The binder covers a mostly helical surface of its target, a DUF2622 domain-containing protein from Erwiniaceae, and reaches the loops beside those helices. It is a nanobody, numbered here sequentially along the chain.

Target sequence: MADFTVRVELHDATSQDYENLHQVMTSSGFQRSIISTEGIRYNLPEAEYDFSSESLGLESVLDKAIALVNSITNNRSIFITQSKGRMWVGLKKSA

Starting nanobody: DVQLVESGGGLVQPGGSLRLSCAASESLSRINNLAWYRQGPGEQRELVAVITSSGSTVYADSVKGRFTISRDNAKNMVYLLMSNLRPEDTAVYYCNRNVRSPWGQGTQVTVSS

Modelled complex:
Amino acid sequence: MADFTVRVELHDATSQDYENLHQVMTSSGFQRSIISTEGIRYNLPEAEYDFSSESLGLESVLDKAIALVNSITNNRSIFITQSKGRMWVGLKKSA
Amino acid sequence: DVQLVESGGGLVQPGGSLRLSCAASESLSRINNLAWYRQGPGEQRELVAVITSSGSTVYADSVKGRFTISRDNAKNMVYLLMSNLRPEDTAVYYCNRNVRSPWGQGTQVTVSS
């Protein structure tokens, strides 16, 4: 099981564009939240996503993210990391 | 501007199959992203599938394994093959480059016994 963190910035975008982005990303398995080792779910920062796969590598996950984000706009930046661990401070618990 | 015209919708029983078509007014080789969206009764429009100019595809989790998007650049066509259809797939289906581009009329798919 590999874990990926994806950061998206839309340029010249409206709040509606970000709402559309969240919908397309979550519909394809890119979650806006992350689960702690104690089983508690926390909300990730704006336009940051968690994705897990047993089969896809870094480049394949990036290609997937590019296709999804391009369905909103081509004027964007996407950054992806394959994580070996995640830690945080100040994230809010999901409802 | 590129015009995209959807067709191929209809009434089908649960478990059935249907192929939607999207005809483009100009060469698809100049269009990187093409996607199918759908909007059910009283619902917001949602992404169904995306295909890039290189042939890479992405599917919404709700249709993965049942729907297949493809493109034929020589014929300027994009297709959505829908298999094992369920009542919740009932919607108007739209083909578009992205959500900022003008929407077509769509094609109605109704899955009902």
């Amino acid at each position: 099981m590999a874990d990926f963190t994806v950061r998206v910035e839309l340029h010249d975008a409206t709040s509606q564009d970000y709402e559309n982005l969240h919908q397309v990303m979550t519909s394809s398995g890119f979650q806006r939240s992350i689960i702690s080792t104690e089983g508690i779910r926390y909300n990730l920062p704006e336009a940051e996503y968690d994705f897990s796969s047993e089969s896809l590598g870094l480049e394949s996950v990036l290609d997937k993210a590019i296709a999804l984000v391009n369905s909103i706009t081509n004027n964007r930046s996407i950054f992806i990391t394959q994580s070996k661990g995640r830690m945080w401070v100040g994230l809010k618990k999901s409802a | 501007d590129v015009q995209l015209v959807e067709s191929g919708g209809g009434l089908v029983q649960p478990g059935g199959s249907l192929r939607l078509s999207c005809a483009a007014s100009e060469s698809l080789s100049r269009i990187n992203n093409l996607a199918w969206y759908r909007q059910g009764p009283g619902e917001q429009r949602e992404l169904v599938a995306v295909i890039t100019s290189s042939g890479s595809t992405v599917y919404a989790d709700s249709v993965k394994g049942r729907f297949t998007i493809s493109r034929d650049n020589a014929k300027n066509m994009v297709y959505l093959l829908m298999s094992n259809l369920r009542p919740e797939d009932t919607a108007v289906y739209y083909c578009n480059r992205n959500v900022r581009s003008p929407w077509g009329q769509g094609t109605q798919v109704t899955v009902s016994s």

At the start, the binder's CDR1 and CDR2 lie against the target helix bearing K64, A67, L68 and N70. CDR3 meets the target's S71, I72, T73 and D17, and framework residues reach its V24, S27, S28 and S71. Every structure and every change in binding described here is computed, not measured.

## Step 1: N98M

The binder's N98, in CDR3, rests against the target's S71 and I72. The predicted affinity with N98M trails that of the starting design by a wide margin. No reliable pose emerges. Methionine is longer and lacks the polar amide, so it may fit poorly near the end of the target helix. N98 stays.

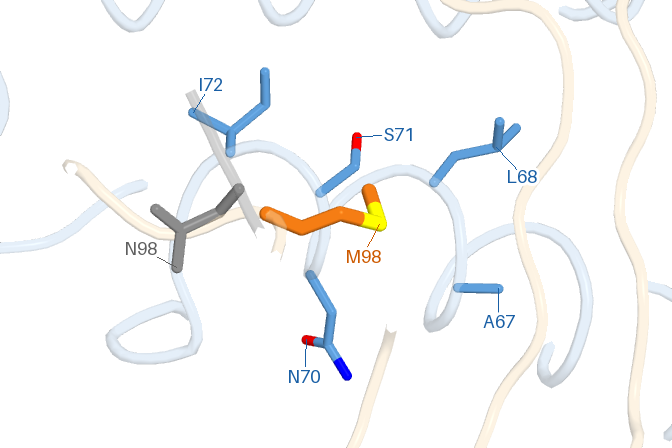
N98M, laid onto the earlier pose, near target S71 and I72, with the old side chain gray, the new one orange and target residues blue. In every panel, a dashed line is a polar contact in that particular model; the discussion ignores those that don't recur across predictions.

## Step 2: S56F

The binder's S56, in CDR2, has no consistent contact with the target. With S56F, the interface is predicted to be better than the starting one. The ring lies against target D63, K64 and A67, probably covering the alanine methyl and the hydrocarbon parts of the charged side chains, which serine is too short to reach. F56 is carried forward.

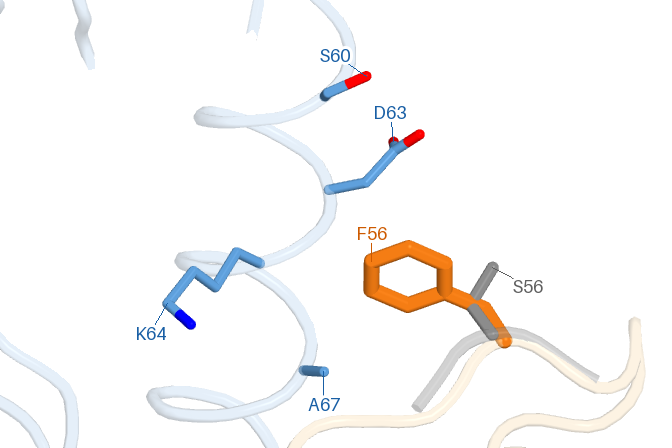
S56F with target S60, D63, K64 and A67.

## Step 3: L28I and G55L

Neither the binder's L28 in CDR1 nor its G55 in CDR2 touches the target consistently. Set against the best design so far, L28I with G55L comes out better in predicted binding. The new residues form no lasting contact either, so contacts do not explain the gain, and neither swap can take the credit alone. Both are carried forward.

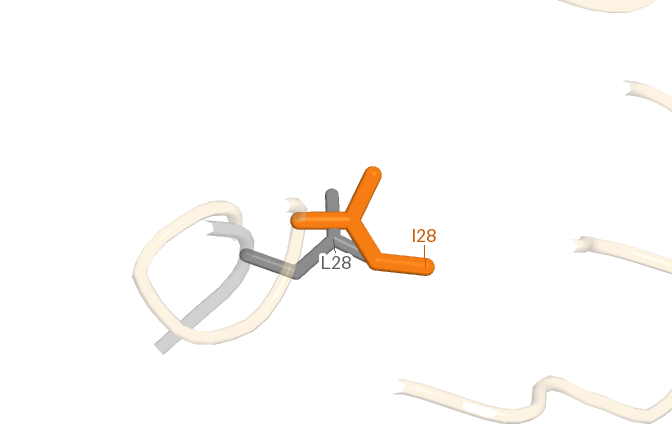
L28I, with no target residue close enough to be drawn.

## Step 4: F56N and V58L

In the binder's CDR2, F56 covers target D63, K64 and A67, while V58 touches target K64 and L68. I'd call F56N with V58L a heavy loser for predicted binding. The complex cannot be placed with confidence. Asparagine gives up the ring's broad surface and leucine may crowd the helix, but their effects cannot be separated. Both are dropped.

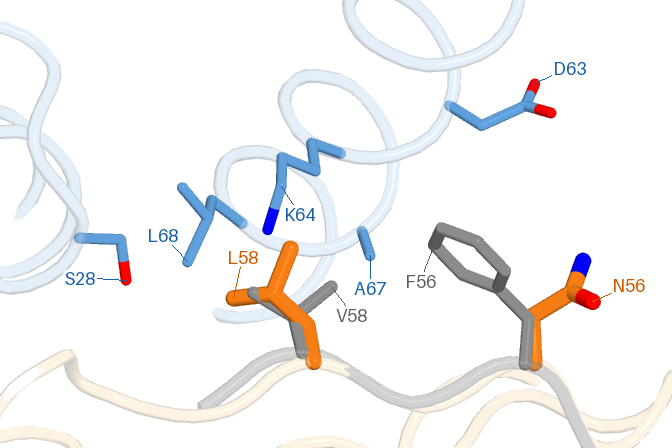
V58L and F56N with target S28, D63, K64, A67 and L68.

## Step 5: Y59I and V99R

The binder's Y59, in CDR2, hydrogen-bonds through its backbone to target S28. Its V99, in CDR3, touches target N20 and I72 and shares a backbone hydrogen bond with S71. Y59I with V99R likely makes a far poorer binder than the best design so far. No dependable pose is found. A long, charged arginine may sit badly against I72, though Y59I could also contribute. Neither is kept.

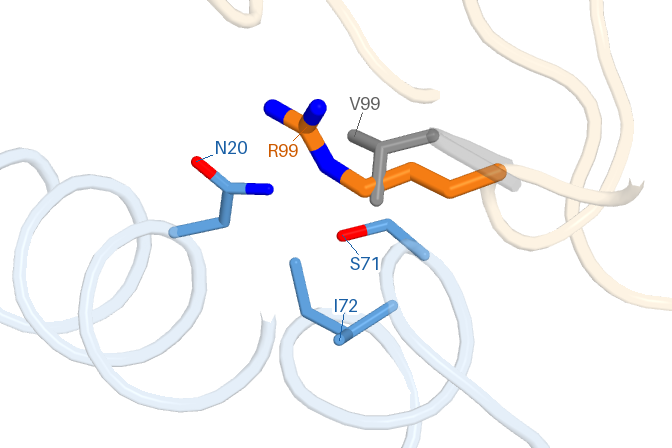
V99R with target N20, S71 and I72.

## Step 6: V50T and R100H

The binder's V50, in CDR2, now only grazes target A67. Its R100, in CDR3, forms a salt bridge with target D17 and both touches and hydrogen-bonds to T73. Versus the best design so far, V50T with R100H is predicted to bind far worse.

T50 contacts A67 and the binder's L47 gains target S71, but H100 has only a hydrogen bond to D17. Shorter and usually neutral, histidine loses the salt bridge and T73, a plausible cause, although the polar threonine may share the blame. Both are dropped.

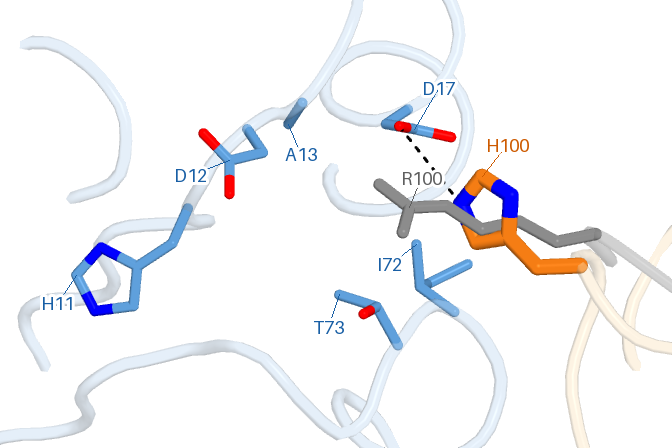
R100H with target residues including D12, D17, I72 and T73.

## Step 7: N33S and Y59G

The binder's N33, in CDR1, hydrogen-bonds to the backbone of target A67 and leans on N70. Its Y59 has the backbone bond to target S28. The computed affinity with N33S and Y59G falls far below that of the best design so far.

G59 keeps its bond, which needs no side chain, but S33 loses its own and only brushes A67 and N70. The binder's V50 and T52 settle against target A67, its D61 touches target S27, and the like-charged K64 residues of the two chains separate. These shifts apparently cannot compensate. Neither swap is kept.

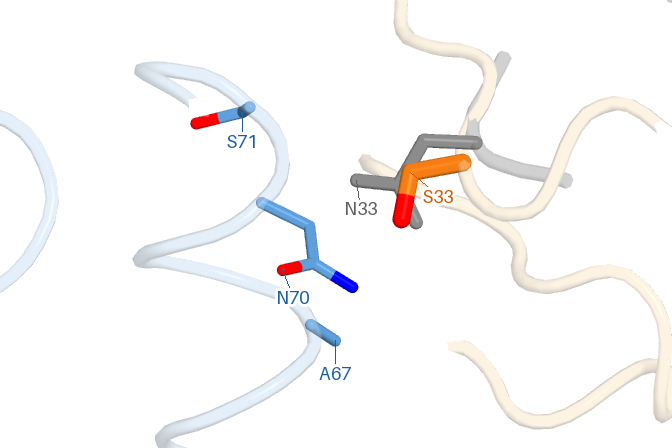
N33S with target A67, N70 and S71.

## Step 8: V50I

The binder's V50 makes only glancing contact with target A67. With V50I, the modelled interface improves on the best design so far. Isoleucine reaches both A67 and L68 on the target. It keeps valine's branched shape and adds one carbon, which probably fills a small gap over this nonpolar patch. I50 is carried forward.

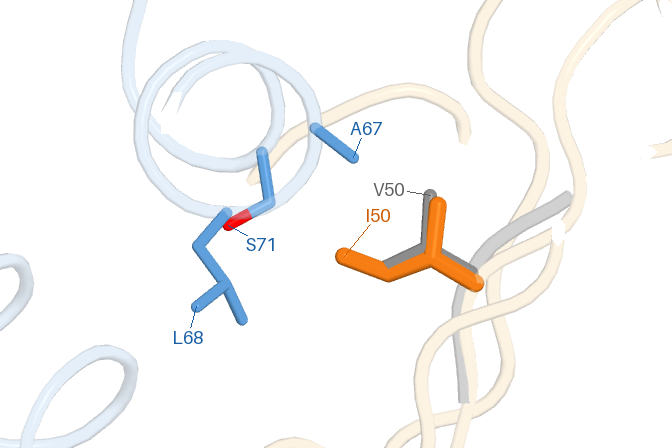
V50I with target A67, L68 and S71.

## Step 9: I50A and Y59F

The binder's I50 sits against target A67 and L68, and its Y59 backbone bonds to target S28. Compared with the best design so far, I50A with Y59F comes out far worse in predicted binding. The pose is uncertain. Alanine would likely leave a gap over the patch, while the cost of losing the tyrosine hydroxyl is unknown. Both are dropped.

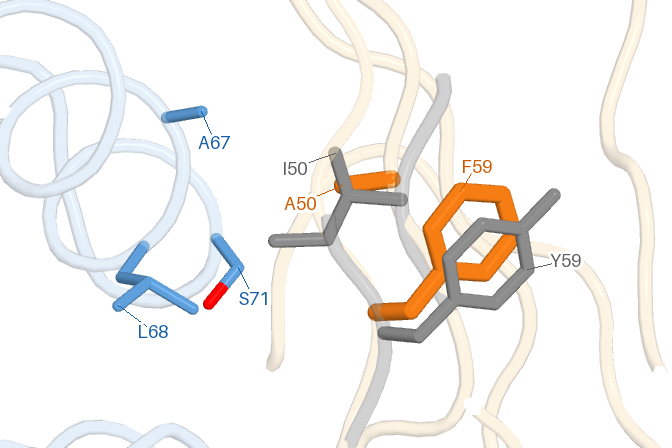
I50A and Y59F with target A67, L68 and S71.

## Step 10: N33G and I50L

Both binder positions meet target A67, N33 through a hydrogen bond and I50 through nonpolar contact that extends to L68. I'd expect N33G with I50L to lose badly on binding. No convincing pose results. Glycine has no side chain to make the bond, and leucine branches differently from isoleucine, so either could matter. Neither is kept.

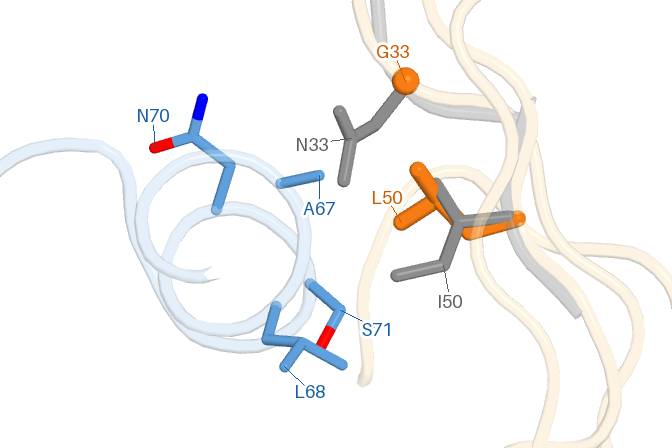
I50L and N33G, laid onto the earlier pose, with target A67, L68, N70 and S71.

## Step 11: N33F and F56G

The binder's N33 engages target A67 and N70, and its F56 covers target D63, K64 and A67. N33F with F56G likely gives a much weaker binder than the best design so far. The chains find no reliable arrangement. The pair removes a hydrogen-bonding amide and a contacting ring at once, and both losses may count. The swaps are dropped.

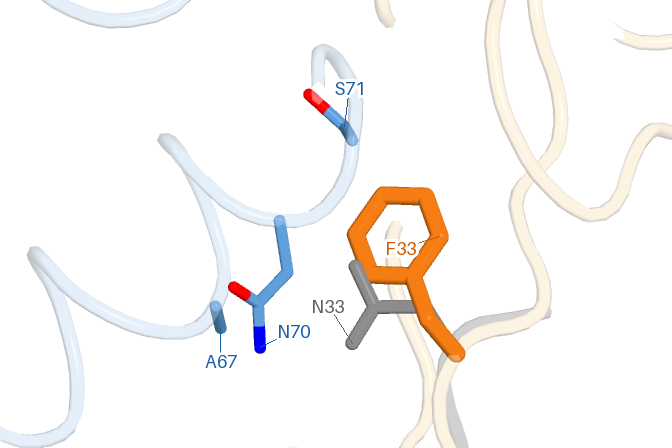
N33F, laid onto the earlier pose, with target A67, N70 and S71.

## Step 12: N33D and Y59A

The binder's N33 bonds to the backbone of target A67, and its Y59 backbone bonds to target S28. Versus the best design so far, N33D with Y59A is expected to bind far worse. The placement is again uncertain. Aspartate has asparagine's shape but cannot normally donate a hydrogen bond to a backbone carbonyl. That may explain the loss, though Y59A is not ruled out. Neither is kept.

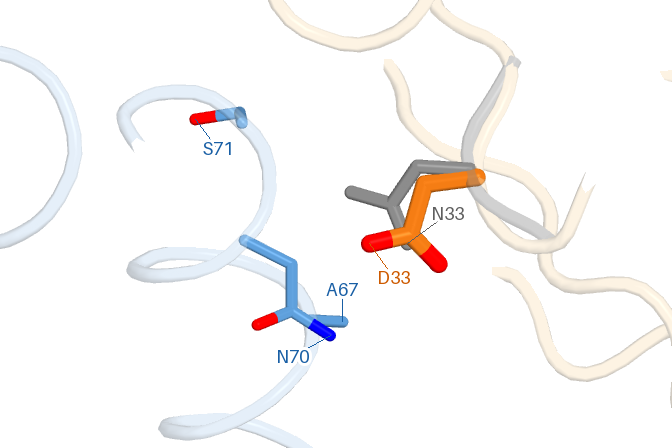
N33D, laid onto the earlier pose, with target A67, N70 and S71.

## Step 13: N33Q and F56S

The binder's N33 holds target A67 and N70, with its F56 nearby on target D63, K64 and A67. The predicted affinity with N33Q and F56S trails that of the best design so far.

Q33 preserves the hydrogen bond and touches A67 and N70, and the binder's D61 gains contact with target S27. S56 has no lasting contact. Since step 2 favors phenylalanine over serine, the missing ring could account for the drop, and glutamine may be tolerated. Both are dropped.

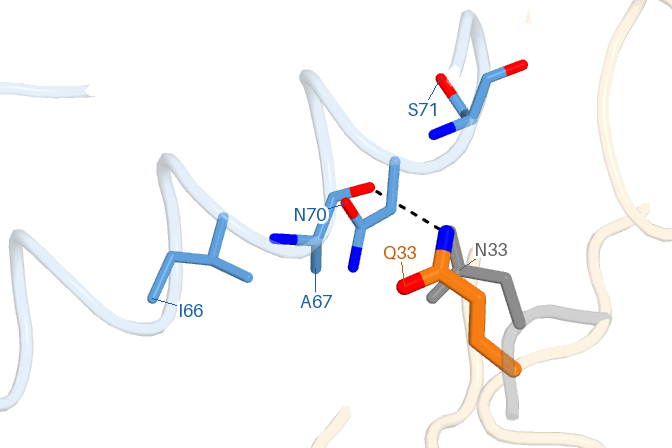
N33Q with target I66, A67, N70 and S71.

## Step 14: N98L and V99Y

The binder's N98 touches target S71, while its V99 shares a backbone bond with S71 and rests against target I72. With N98L and V99Y, the interface is likely far worse than in the best design so far. No trustworthy pose appears. Leucine removes the amide, as methionine does in step 1, and tyrosine may be too bulky beside I72. Their shares are unknown, and neither is kept.

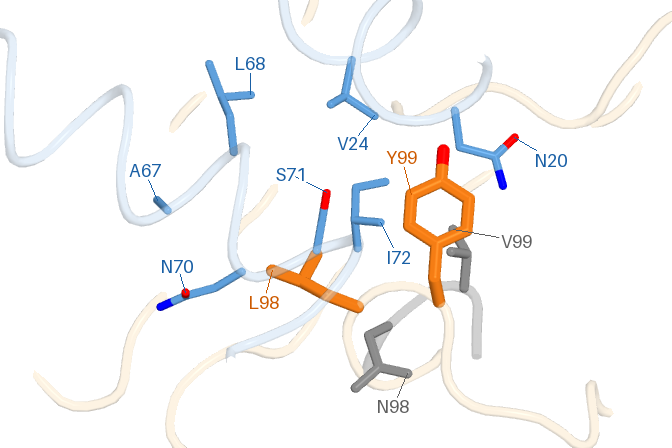
V99Y and N98L, laid onto the earlier pose, with target residues including N20, V24, S71 and I72.

## Step 15: N98S and R100Y

The binder's N98 lies against target S71, and its R100 links target D17 and T73. Set against the best design so far, N98S with R100Y comes out far worse in predicted binding. The pose is unresolved. Tyrosine has no positive charge to pair with D17, and serine may be a poor substitute for the amide. Both are dropped.

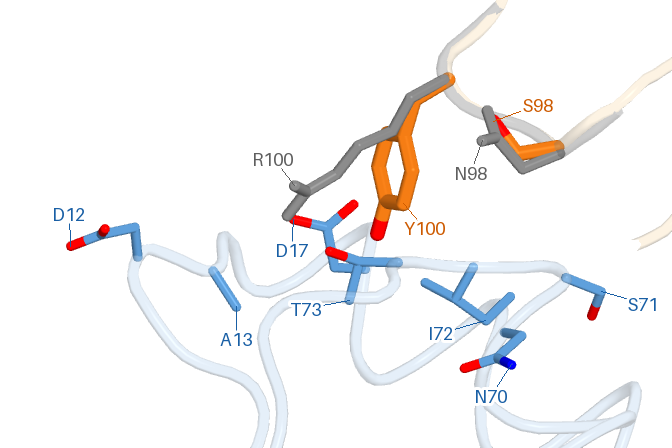
R100Y and N98S, laid onto the earlier pose, with target residues including D17, S71, I72 and T73.

## Step 16: F56R

The binder's F56 spans target D63, K64 and A67. I'd call F56R a loser for predicted binding against the best design so far. Arginine touches D63 and forms a salt bridge with it, but gives up K64 and A67. An exposed charge pair seems to be worth less here than the ring's wider coverage. F56 stays.

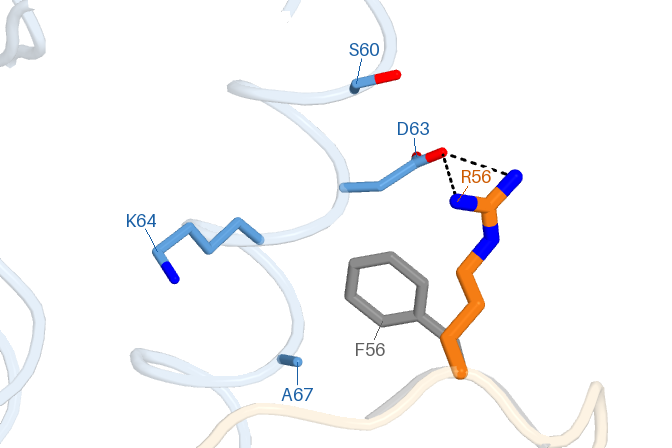
F56R with target S60, D63, K64 and A67.

## Step 17: N33S

The binder's N33 bonds to the backbone of target A67 and touches N70. N33S alone likely makes a far poorer binder than the best design so far. Serine loses that bond and merely skims N70. The binder's Y37 also loses its hydrogen bond to the backbone of target S71, while its V99 gains target N20. Serine appears too short to hold the helix, which could also explain step 7. N33 stays.

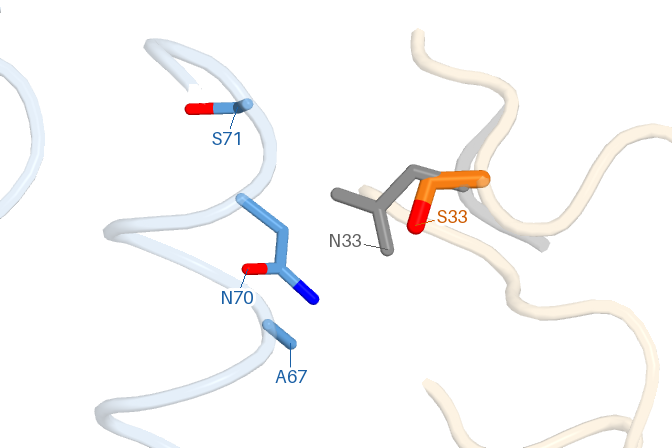
N33S with target A67, N70 and S71.

## Step 18: N33Y

The binder's N33 places its amide against target A67 and N70. Versus the best design so far, N33Y is predicted to bind far worse. No reliable pose is obtained. Tyrosine can donate a hydrogen bond, but its hydroxyl sits at the end of a rigid ring that probably does not fit here. N33 stays.

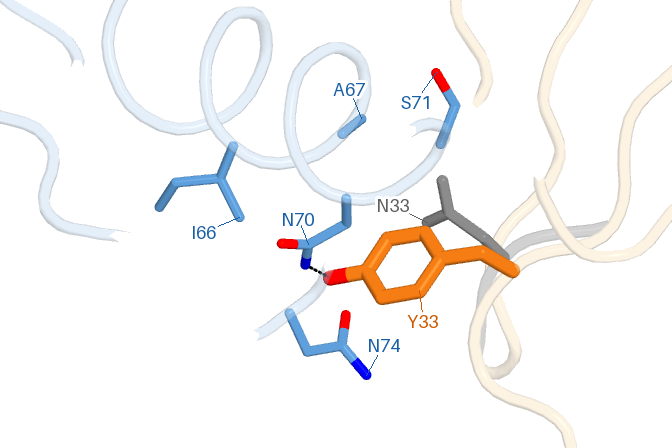
N33Y with target I66, A67, N70, S71 and N74.

## What this target wants

The best design overall is that of step 8, carrying L28I, V50I, G55L and S56F. It is predicted to bind far better than the start, with moderate confidence in the modelled interface.

Final nanobody: DVQLVESGGGLVQPGGSLRLSCAASESISRINNLAWYRQGPGEQRELVAIITSSLFTVYADSVKGRFTISRDNAKNMVYLLMSNLRPEDTAVYYCNRNVRSPWGQGTQVTVSS

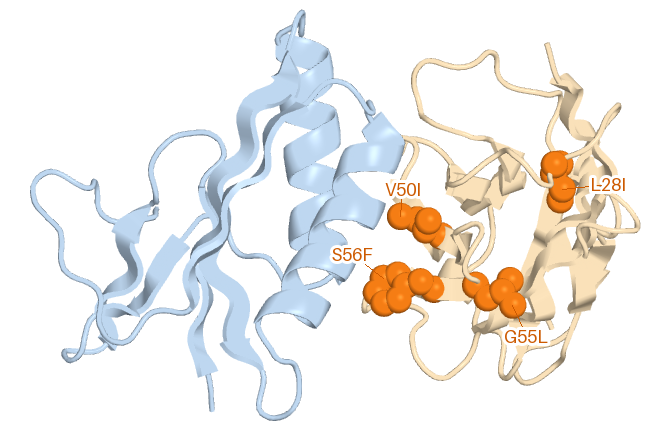
The final complex, with the target pale blue, the binder pale orange and side chains that differ from the start as orange spheres.

The predictions favor nonpolar coverage of the helix around target A67: isoleucine at binder position 50 for A67 and L68, and phenylalanine at 56 for D63, K64 and A67. The binder's V58 adjoins them. Its I28 and L55 help as a pair, for reasons the contacts do not reveal.

They also favor keeping the polar anchors. Binder position 33 suits an amide that reaches the backbone of target A67, with asparagine the best supported. The binder's Y37 and V99 bond to the backbone of target S71, its Y59 and D61 hold target S28 and S27, and its N98 sits against S71. Its R100 supplies length and positive charge for target D17 and T73. The evidence for V58, Y59, V99 and R100 comes only from paired swaps, and Y37 and D61 are untested.

On the binder, the predictions argue against serine or tyrosine at 33, methionine at 98, and trading the ring at 56 for a small or positively charged side chain, even one that gains a salt bridge.